The target is a protein from Bacteroidales that contains an HTH LytTR-type domain. The site lies mostly on its beta strands, and the binder is a nanobody.

Target sequence: MKQQLVISTSIDLVRIAPDHVVYFASDGNYSTIVQTDGEVRMVSYQLGQIEKLISSQLGSEGAVFIRIGKSLIINRSYIYYINIPKQKLILSDVNTFNHTVTASKEALKQLKELLEKEAR

Starting nanobody: QLQLVESGGGLVQAGGSMRLSCAASGFSAKFFMGWHRQAPGKQRELVAKIVKSSTLYDDSVKGRFTISRDNTKNTVYLQMNSLKVEDTAVYYCAAQPGPYPGSPRYWGQGTQVTVSS

Predicted structure:
């Protein structure tokens, strides 16, 4: 049975499997969940609060989520393309969705190095 | 030509209601559309935001304000009920193409809402 991430507020609740999340993006006071089916859901949580929920609810399965700078938590399973000079990161399953996001050169360099180490 | 034009502002007594409209021709349903407000001497702040079926409200307006969008009319609405003097501000329609951090990319010119006691 796959674990689910639950984000609950006083008025609503989001329950979602980790592999249905492409990324979280923050606009300071709230975050947006971008899902694999093209749906989006805004929640009144800052990214730091979402990181705590990932850690407490998902344990080791939450490691699929990587914080990128102040504004992004990405699902590393969907990293398709990194271009450091252009500050471009593409998250995709190649077939259903393709999302281009921007991140700092330093963050992308660290991400690329991490993935290179893990590729053996 | 992507433009945002607000209308519907004016003077209203506390406890009253008002509906703001934002003509948003050229903005697809995938844009995050929103209302922000700026009271005298304060920073512009988010009031409400909508994308597809998802809505989000600042705590100060929850239960009183409702954002909606009519894609056939290319119009975003803000229904404001139970208005308070503290709601007095210039209200701006805003749009952004994705869930990016920072300010929305497109702004209207604003419409004044004044709530009298």
């Amino acid at each position: 049975m796959k674990q689910q991430l639950v984000i609950s507020t006083s008025i609503d609740l989001v329950r979602i499997a980790p592999d249905h999340v492409v990324y979280f993006a923050s606009d300071g006071n709230y975050s947006t969940i971008v899902q694999t089916d093209g749906e989006v859901r805004m929640v009144s949580y800052q990214l730091g609060q979402i990181e705590k929920l990932i850690s407490s609810q998902l344990g080791s399965e939450g490691a699929v989520f990587i914080r990128i700078g102040k504004s992004l938590i990405i699902n590393r399973s969907y990293i398709y393309y990194i271009n450091i000079p252009k500050q471009k990161l593409i998250l995709s399953d190649v077939n259903t969705f393709n999302h281009t996001v921007t991140a700092s050169k330093e963050a992308l360099k660290q991400l690329k190095e991490l993935l290179e180490k893990e590729a053996r | 030509q992507l433009q945002l034009v607000e209308s519907g502002g004016g003077l209203v007594q506390a406890g009253g209601s008002m509906r703001l409209s934002c003509a948003a021709s050229g903005f697809s349903a995938k844009f995050f559309m929103g209302w922000h407000r700026q009271a005298p001497g304060k920073q512009r702040e988010l009031v409400a935001k909508i994308v597809k079926s998802s809505t989000l409200y600042d705590d100060s307006v929850k239960g009183r304000f409702t954002i909606s969008r009519d894609n056939t009319k290319n119009t975003v609405y803000l229904q404001m009920n139970s208005l308070k003097v503290e709601d007095t501000a210039v209200y701006y329609c805003a749009a952004q193409p994705g869930p990016y951090p920072g300010s929305p990319r497109y702004w209207g010119q604003g419409t004044q809402v004044t709530v009298s006691s």

Numbering runs sequentially along each chain, with no antibody scheme. The target offers nonpolar surface at Tyr30, Val40 and Met42, with charges at Asp27 and Arg41. All structures and outcomes here are predictions, with no measured affinities behind them. Each trial modifies the current lead, the best design so far, and is compared with it.

What happens with Phe32Tyr and Leu56Tyr, given that the binder's Phe32 in CDR1 rests on target Thr32 and Met42, and its Leu56 in CDR2 on target Tyr30, Met42 and Val43? Predicted affinity falls sharply, and no reliable binding pose emerges. Added bulk and hydroxyl groups may disturb the packing around Met42, though either substitution could be responsible.

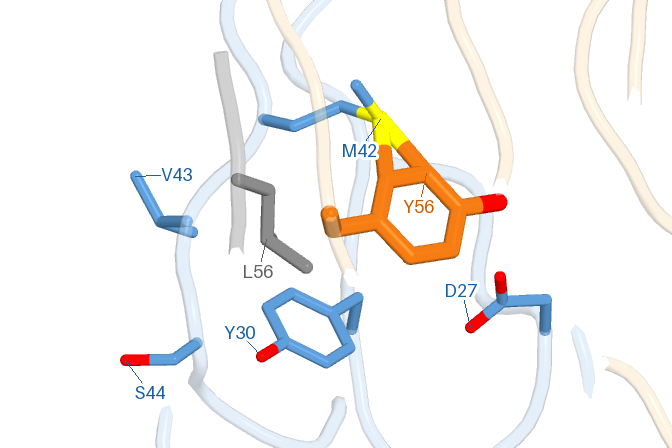
Leu56Tyr beside target Tyr30, Met42 and Val43, with the old side chain gray, the new one orange and target residues blue. Each close-up shows one of several predicted models, with close polar atoms joined by dashes; the text follows the consensus of the predictions, so the two can differ.

How does Leu56Trp fare with Pro99Val, which replaces a CDR3 proline lying against target Tyr23, Ala25 and Thr32? The pair ranks worse than the current lead, and its placement is uncertain. Tryptophan may crowd the leucine's spot on target Tyr30 and Met42, or losing proline's ring may loosen the loop.

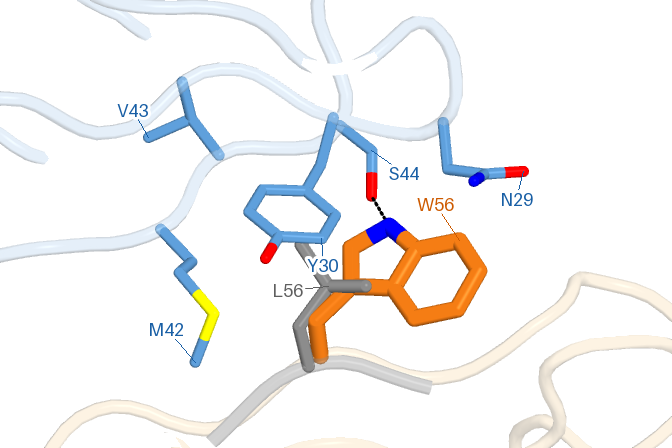
Leu56Trp with target Tyr30, Met42, Val43 and Ser44.

Ser53 in the binder's CDR2 only grazes target Glu39 and Arg41, so what does Ser53Gln do? Predicted affinity is essentially unchanged, and the current lead stays. Glutamine merely brushes Arg41, suggesting that its extra reach finds little to hold.

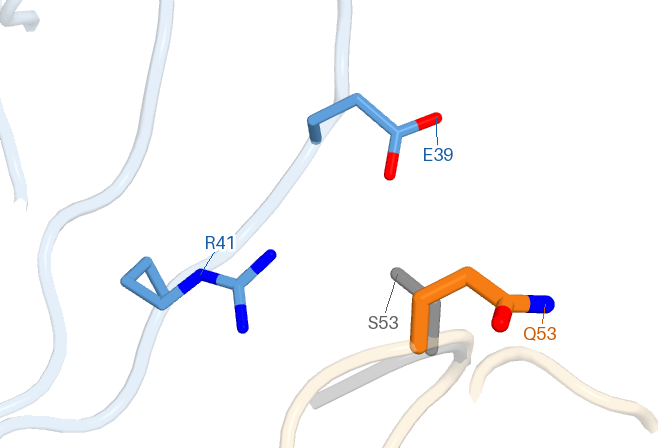
Ser53Gln near target Glu39 and Arg41.

What about Lys49Trp, where the CDR2 lysine forms a salt bridge with target Asp27, hydrogen-bonds to Tyr30 and lies against Tyr30 and Met42? This variant is a poorer predicted binder, with no dependable pose. Tryptophan has nonpolar surface to offer, but probably cannot stand in for a flexible chain with a charged tip.

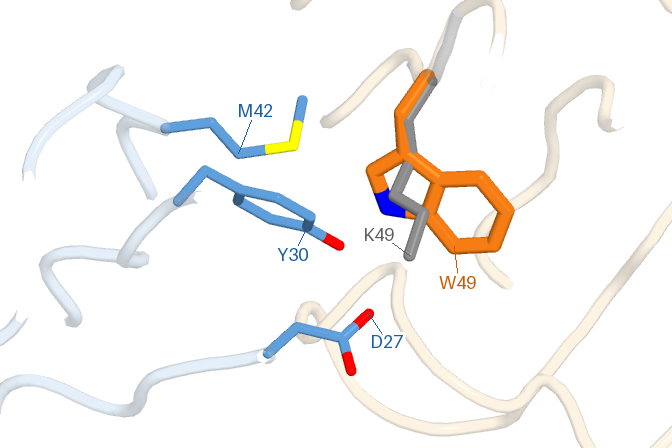
Lys49Trp laid onto the earlier design's pose, with target Asp27, Tyr30 and Met42.

Suppose Lys49Phe replaces that partner of target Asp27 and Tyr30, while Ser53Arg changes the serine near target Glu39 and Arg41: which way does the prediction move? The design scores far below the current lead and cannot be placed with confidence. Phenylalanine cannot make lysine's polar bonds, and the new arginine might be repelled by Arg41.

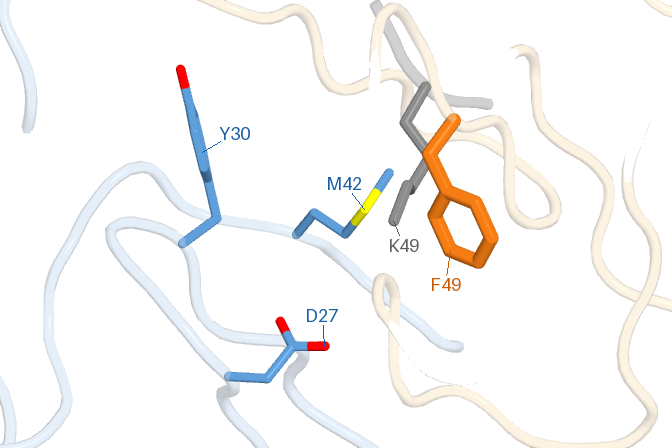
Lys49Phe among target Asp27, Tyr30 and Met42.

And if Lys49Phe comes with Pro101Ser, at a CDR3 proline that sits against target Ser71? The combination is computed to be strongly unfavorable, leaving no trustworthy contacts to inspect. Every aromatic replacement of binder Lys49 so far accompanies a loss, which suggests the lysine matters, although a looser CDR3 could contribute here.

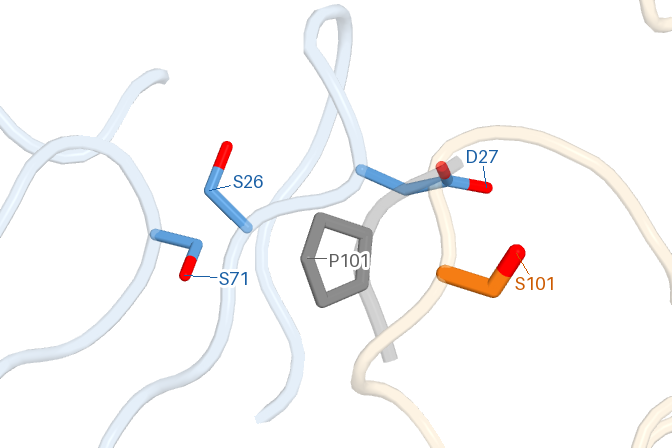
Pro101Ser laid onto the earlier design's pose, with target Ser26, Asp27 and Ser71.

The binder's Ser54, in CDR2, leans on target Arg41 and hydrogen-bonds to the backbone of Met42. What follows from Ser54Phe? Predicted affinity falls steeply, and the pose becomes uncertain. Bonding to a strand's backbone requires a close approach, which a large ring with no hydroxyl would probably obstruct.

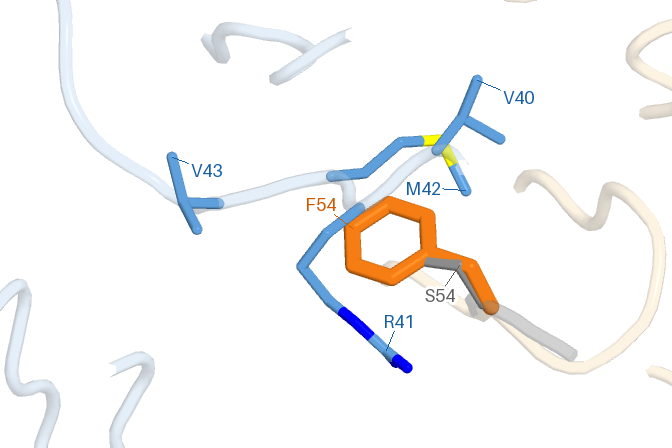
Ser54Phe laid onto the earlier design's pose, along target Val40 to Val43.

How do Ser53Asp, near target Glu39 and Arg41, and Pro99Tyr, at the contact with target Tyr23, Ala25 and Thr32, work together? They make a much poorer predicted binder that lacks a convincing pose. Aspartate may be repelled by Glu39, or tyrosine may be too large for the proline's place; this trial cannot separate the two.

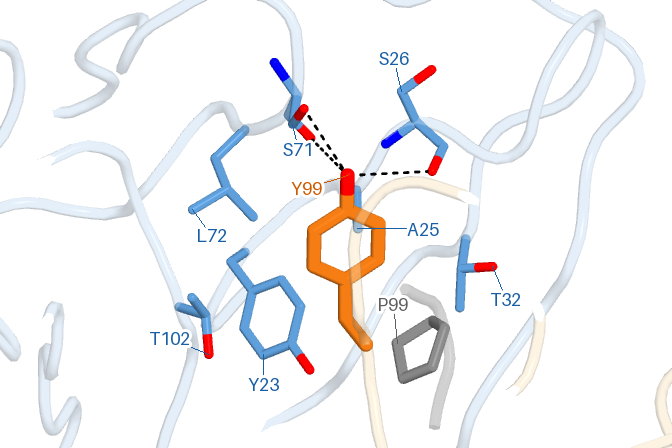
Pro99Tyr with target Tyr23, Ala25, Thr32 and their neighbors.

What if Ser53Asp is paired with Ser54Glu, changing both serines beside target Arg41, including the one bonded to the Met42 backbone? The variant ranks far worse, and its position on the target is unresolved. Acids might seem natural partners for arginine, but any attraction is plausibly outweighed by losing the backbone bond and stripping water from two charges.

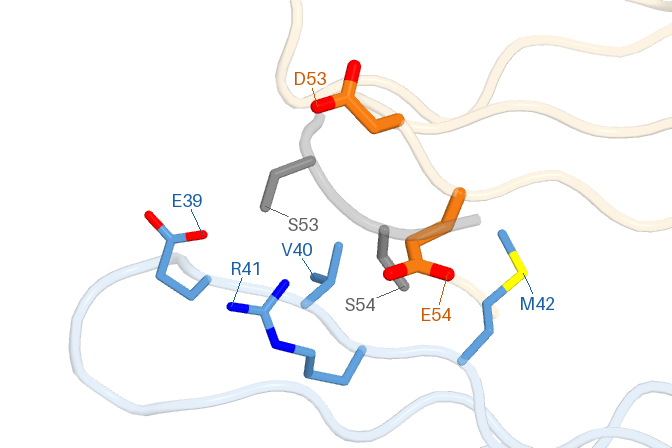
Ser54Glu and Ser53Asp alongside target Glu39, Val40, Arg41 and Met42.

What comes of Pro99Asn and Pro101Ser, exchanging the prolines that meet target Tyr23, Ala25, Thr32 and Ser71 for small polar residues? The result scores below the current lead, without a reliable pose. Proline restricts the backbone and supplies a compact nonpolar surface, and either property may be missed.

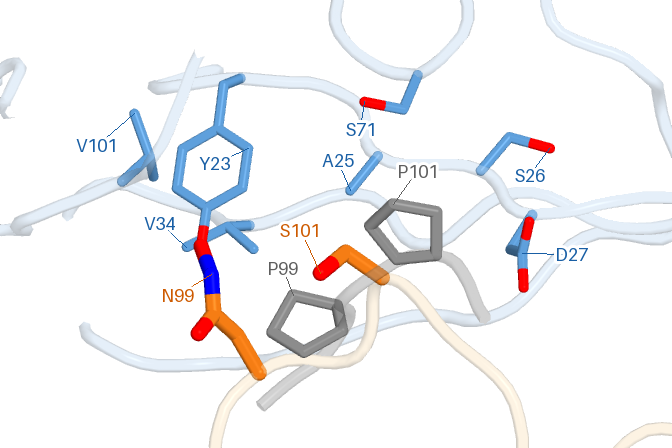
Pro99Asn and Pro101Ser with target Tyr23, Ala25, Asp27 and Ser71.

Between those prolines, the binder's Tyr100 makes glancing contact with target Ser26, Asp27 and Thr100. What does Tyr100Leu bring? Predicted affinity rises, and this variant becomes the current lead. Leucine settles against target Leu72 and Val101, so a smaller, branched hydrocarbon appears to reach nonpolar surface that tyrosine leaves unused.

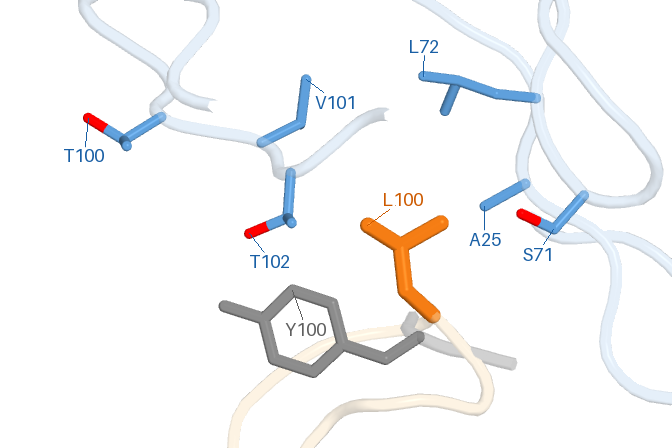
Tyr100Leu with target Ala25, Ser71, Leu72 and Val101.

What should we expect from Thr55Val and Pro97Arg, when the CDR2 threonine only skims target Met42 and the CDR3 proline has no lasting target contact? The pair is computed to be favorable, and both join Tyr100Leu in the current lead. Valine still only skims Met42 and arginine finds no steady partner, but binder Leu100 gains contact with target Ser71. A shift in loop shape is possible, though neither substitution can be credited alone.

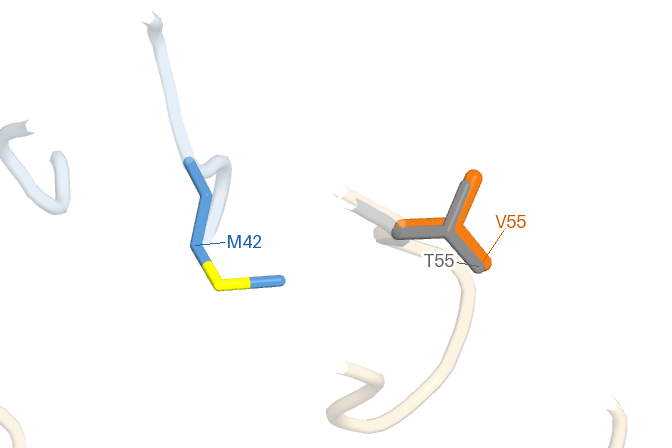
Thr55Val beside target Met42.

How does this lead respond to Ser54Met, which puts a flexible side chain where serine meets target Arg41 and the Met42 backbone? It becomes a far poorer predicted binder, with no credible pose. Aromatic, acidic and flexible nonpolar replacements have now all accompanied large losses, suggesting that this position needs serine's small size, its hydroxyl or both.

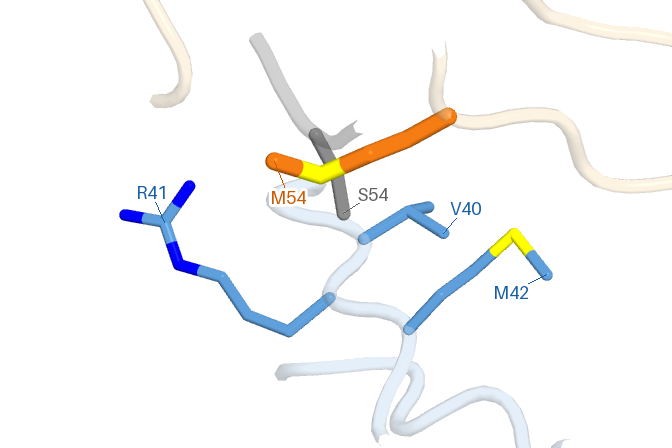
Ser54Met with target Val40, Arg41 and Met42.

In CDR2, Val51Ala trims a side chain resting on target Val40 and Met42, while Val55Thr restores threonine at the fringe of Met42. Where does the pair rank? It comes out about level, and the current lead is kept. Alanine touches both target residues only lightly and threonine stays peripheral, but binder Phe32 now reaches Val40, perhaps compensating.

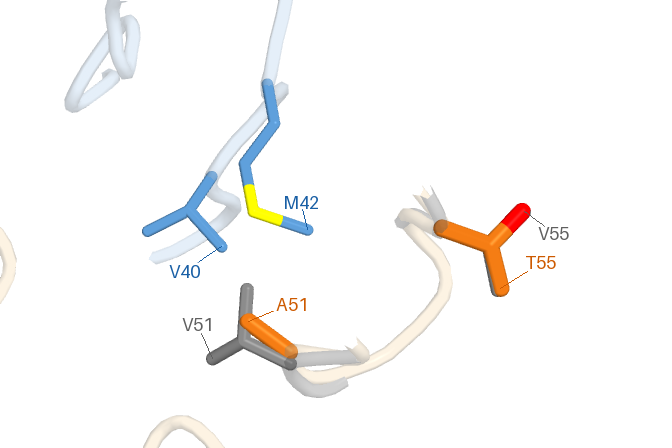
Val51Ala and Val55Thr near target Val40 and Met42.

What if the same Val51Ala accompanies Gln96Lys, at a CDR3 glutamine that just brushes target Asp27? This design ranks worse than the current lead, even though the lysine forms a salt bridge with Asp27. Binder Phe32 again reaches target Val40 as alanine draws back. CDR3 also rearranges: Pro99 trades target Ala25 for Val34, and Leu100 trades target Ala25 and Ser71 for Tyr23. The new charge pair may pull the loop into a less suitable position.

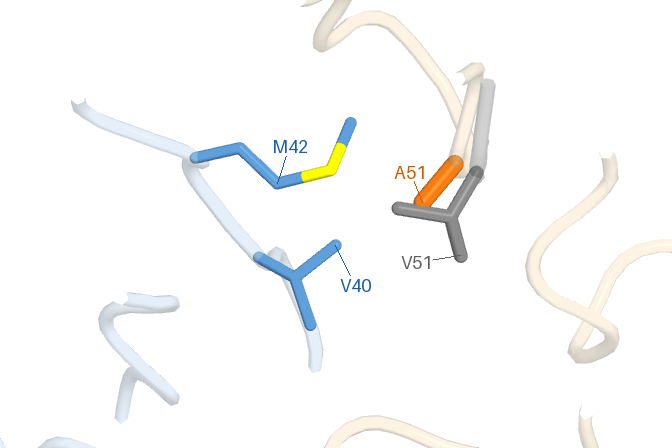
Val51Ala with target Val40 and Met42.

What is the effect of Pro99Phe with Arg105Asn in CDR3, where the lead's proline contacts target Tyr23, Ala25 and Thr32, and its arginine forms a salt bridge with target Asp27? Predicted affinity falls a long way. Phenylalanine lies on target Val34 instead, asparagine has no stable partner, and binder Leu100 loses target Ala25 and Ser71. Both a displaced loop and the missing salt bridge could contribute.

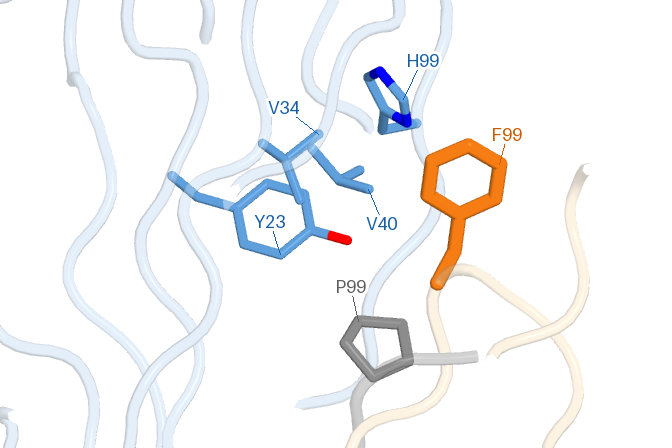
Pro99Phe with target Tyr23, Val34, Val40 and His99, the old binder laid onto the new pose.

Neither Met33 in CDR1 nor Gly102 in CDR3 keeps a steady target contact in the current lead. What do Met33Ile and Gly102Ser change? They yield a better predicted binder, and both are carried forward. Ser102 hydrogen-bonds to target Asp27 through its backbone and side chain, while Ile33 has no lasting contact. Binder Leu56 gains target Ser44, although Leu100 loses target Val101 and Arg105 loses its bridge to Asp27. The serine's bonds are a plausible explanation, but an indirect effect of isoleucine cannot be excluded.

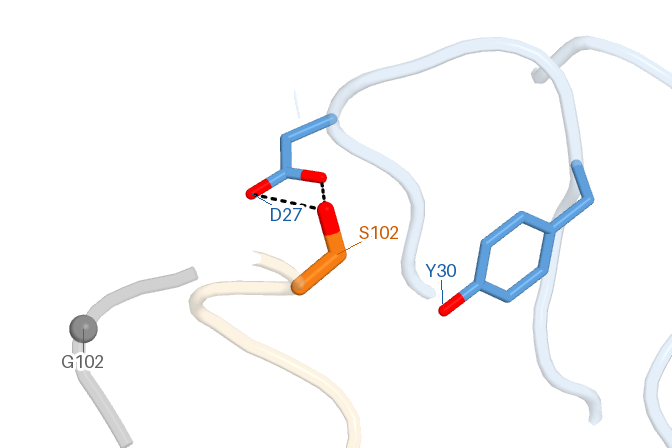
Gly102Ser with target Asp27 and Tyr30, the old binder laid onto the new pose.

This design is the best overall. Carrying Met33Ile, Thr55Val, Pro97Arg, Tyr100Leu and Gly102Ser, it ranks far better than the start and has a confidently predicted interface.

Final nanobody: QLQLVESGGGLVQAGGSMRLSCAASGFSAKFFIGWHRQAPGKQRELVAKIVKSSVLYDDSVKGRFTISRDNTKNTVYLQMNSLKVEDTAVYYCAAQRGPLPSSPRYWGQGTQVTVSS

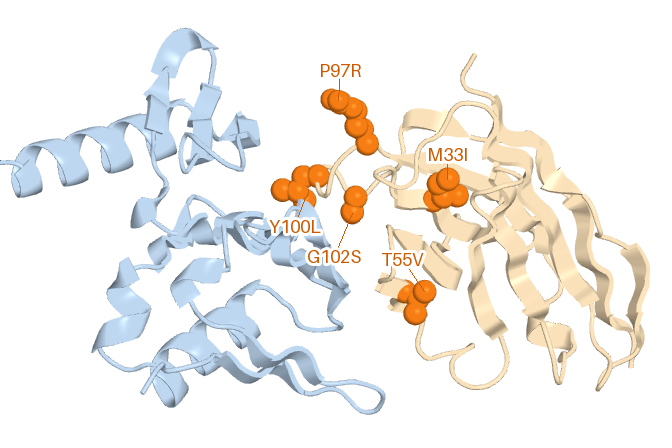
The whole final complex, with the target pale blue, the binder pale orange and side chains that differ from the start as orange spheres.

What, then, does this target want from a binder? The predictions favor nonpolar cover around target Met42, supplied by binder Phe32, Val51 and Leu56, with Leu56 and framework Leu46 against target Tyr30. Polar contacts accompany this patch: binder Lys49 bonds to target Tyr30, Lys52 to the Gly38 backbone, Ser53 to Arg41 and the small Ser54 to the Met42 backbone. Binder position 53 also accepts glutamine, and position 51 accepts alanine in one pairing.

In CDR3, the predictions favor a compact Pro99 on target Thr32, leucine over tyrosine at position 100, and a design in which Ser102 hydrogen-bonds to target Asp27. The leucine's partners vary between designs, ending as target Ala25, Ser26 and Asp27, so it does not appear to occupy one fixed pocket.

The predictions most clearly disfavor larger side chains at binder position 54 and aromatics at 49. Aromatics at 56 and replacements of Pro99 or Pro101 also look best avoided, although that evidence comes only from paired substitutions.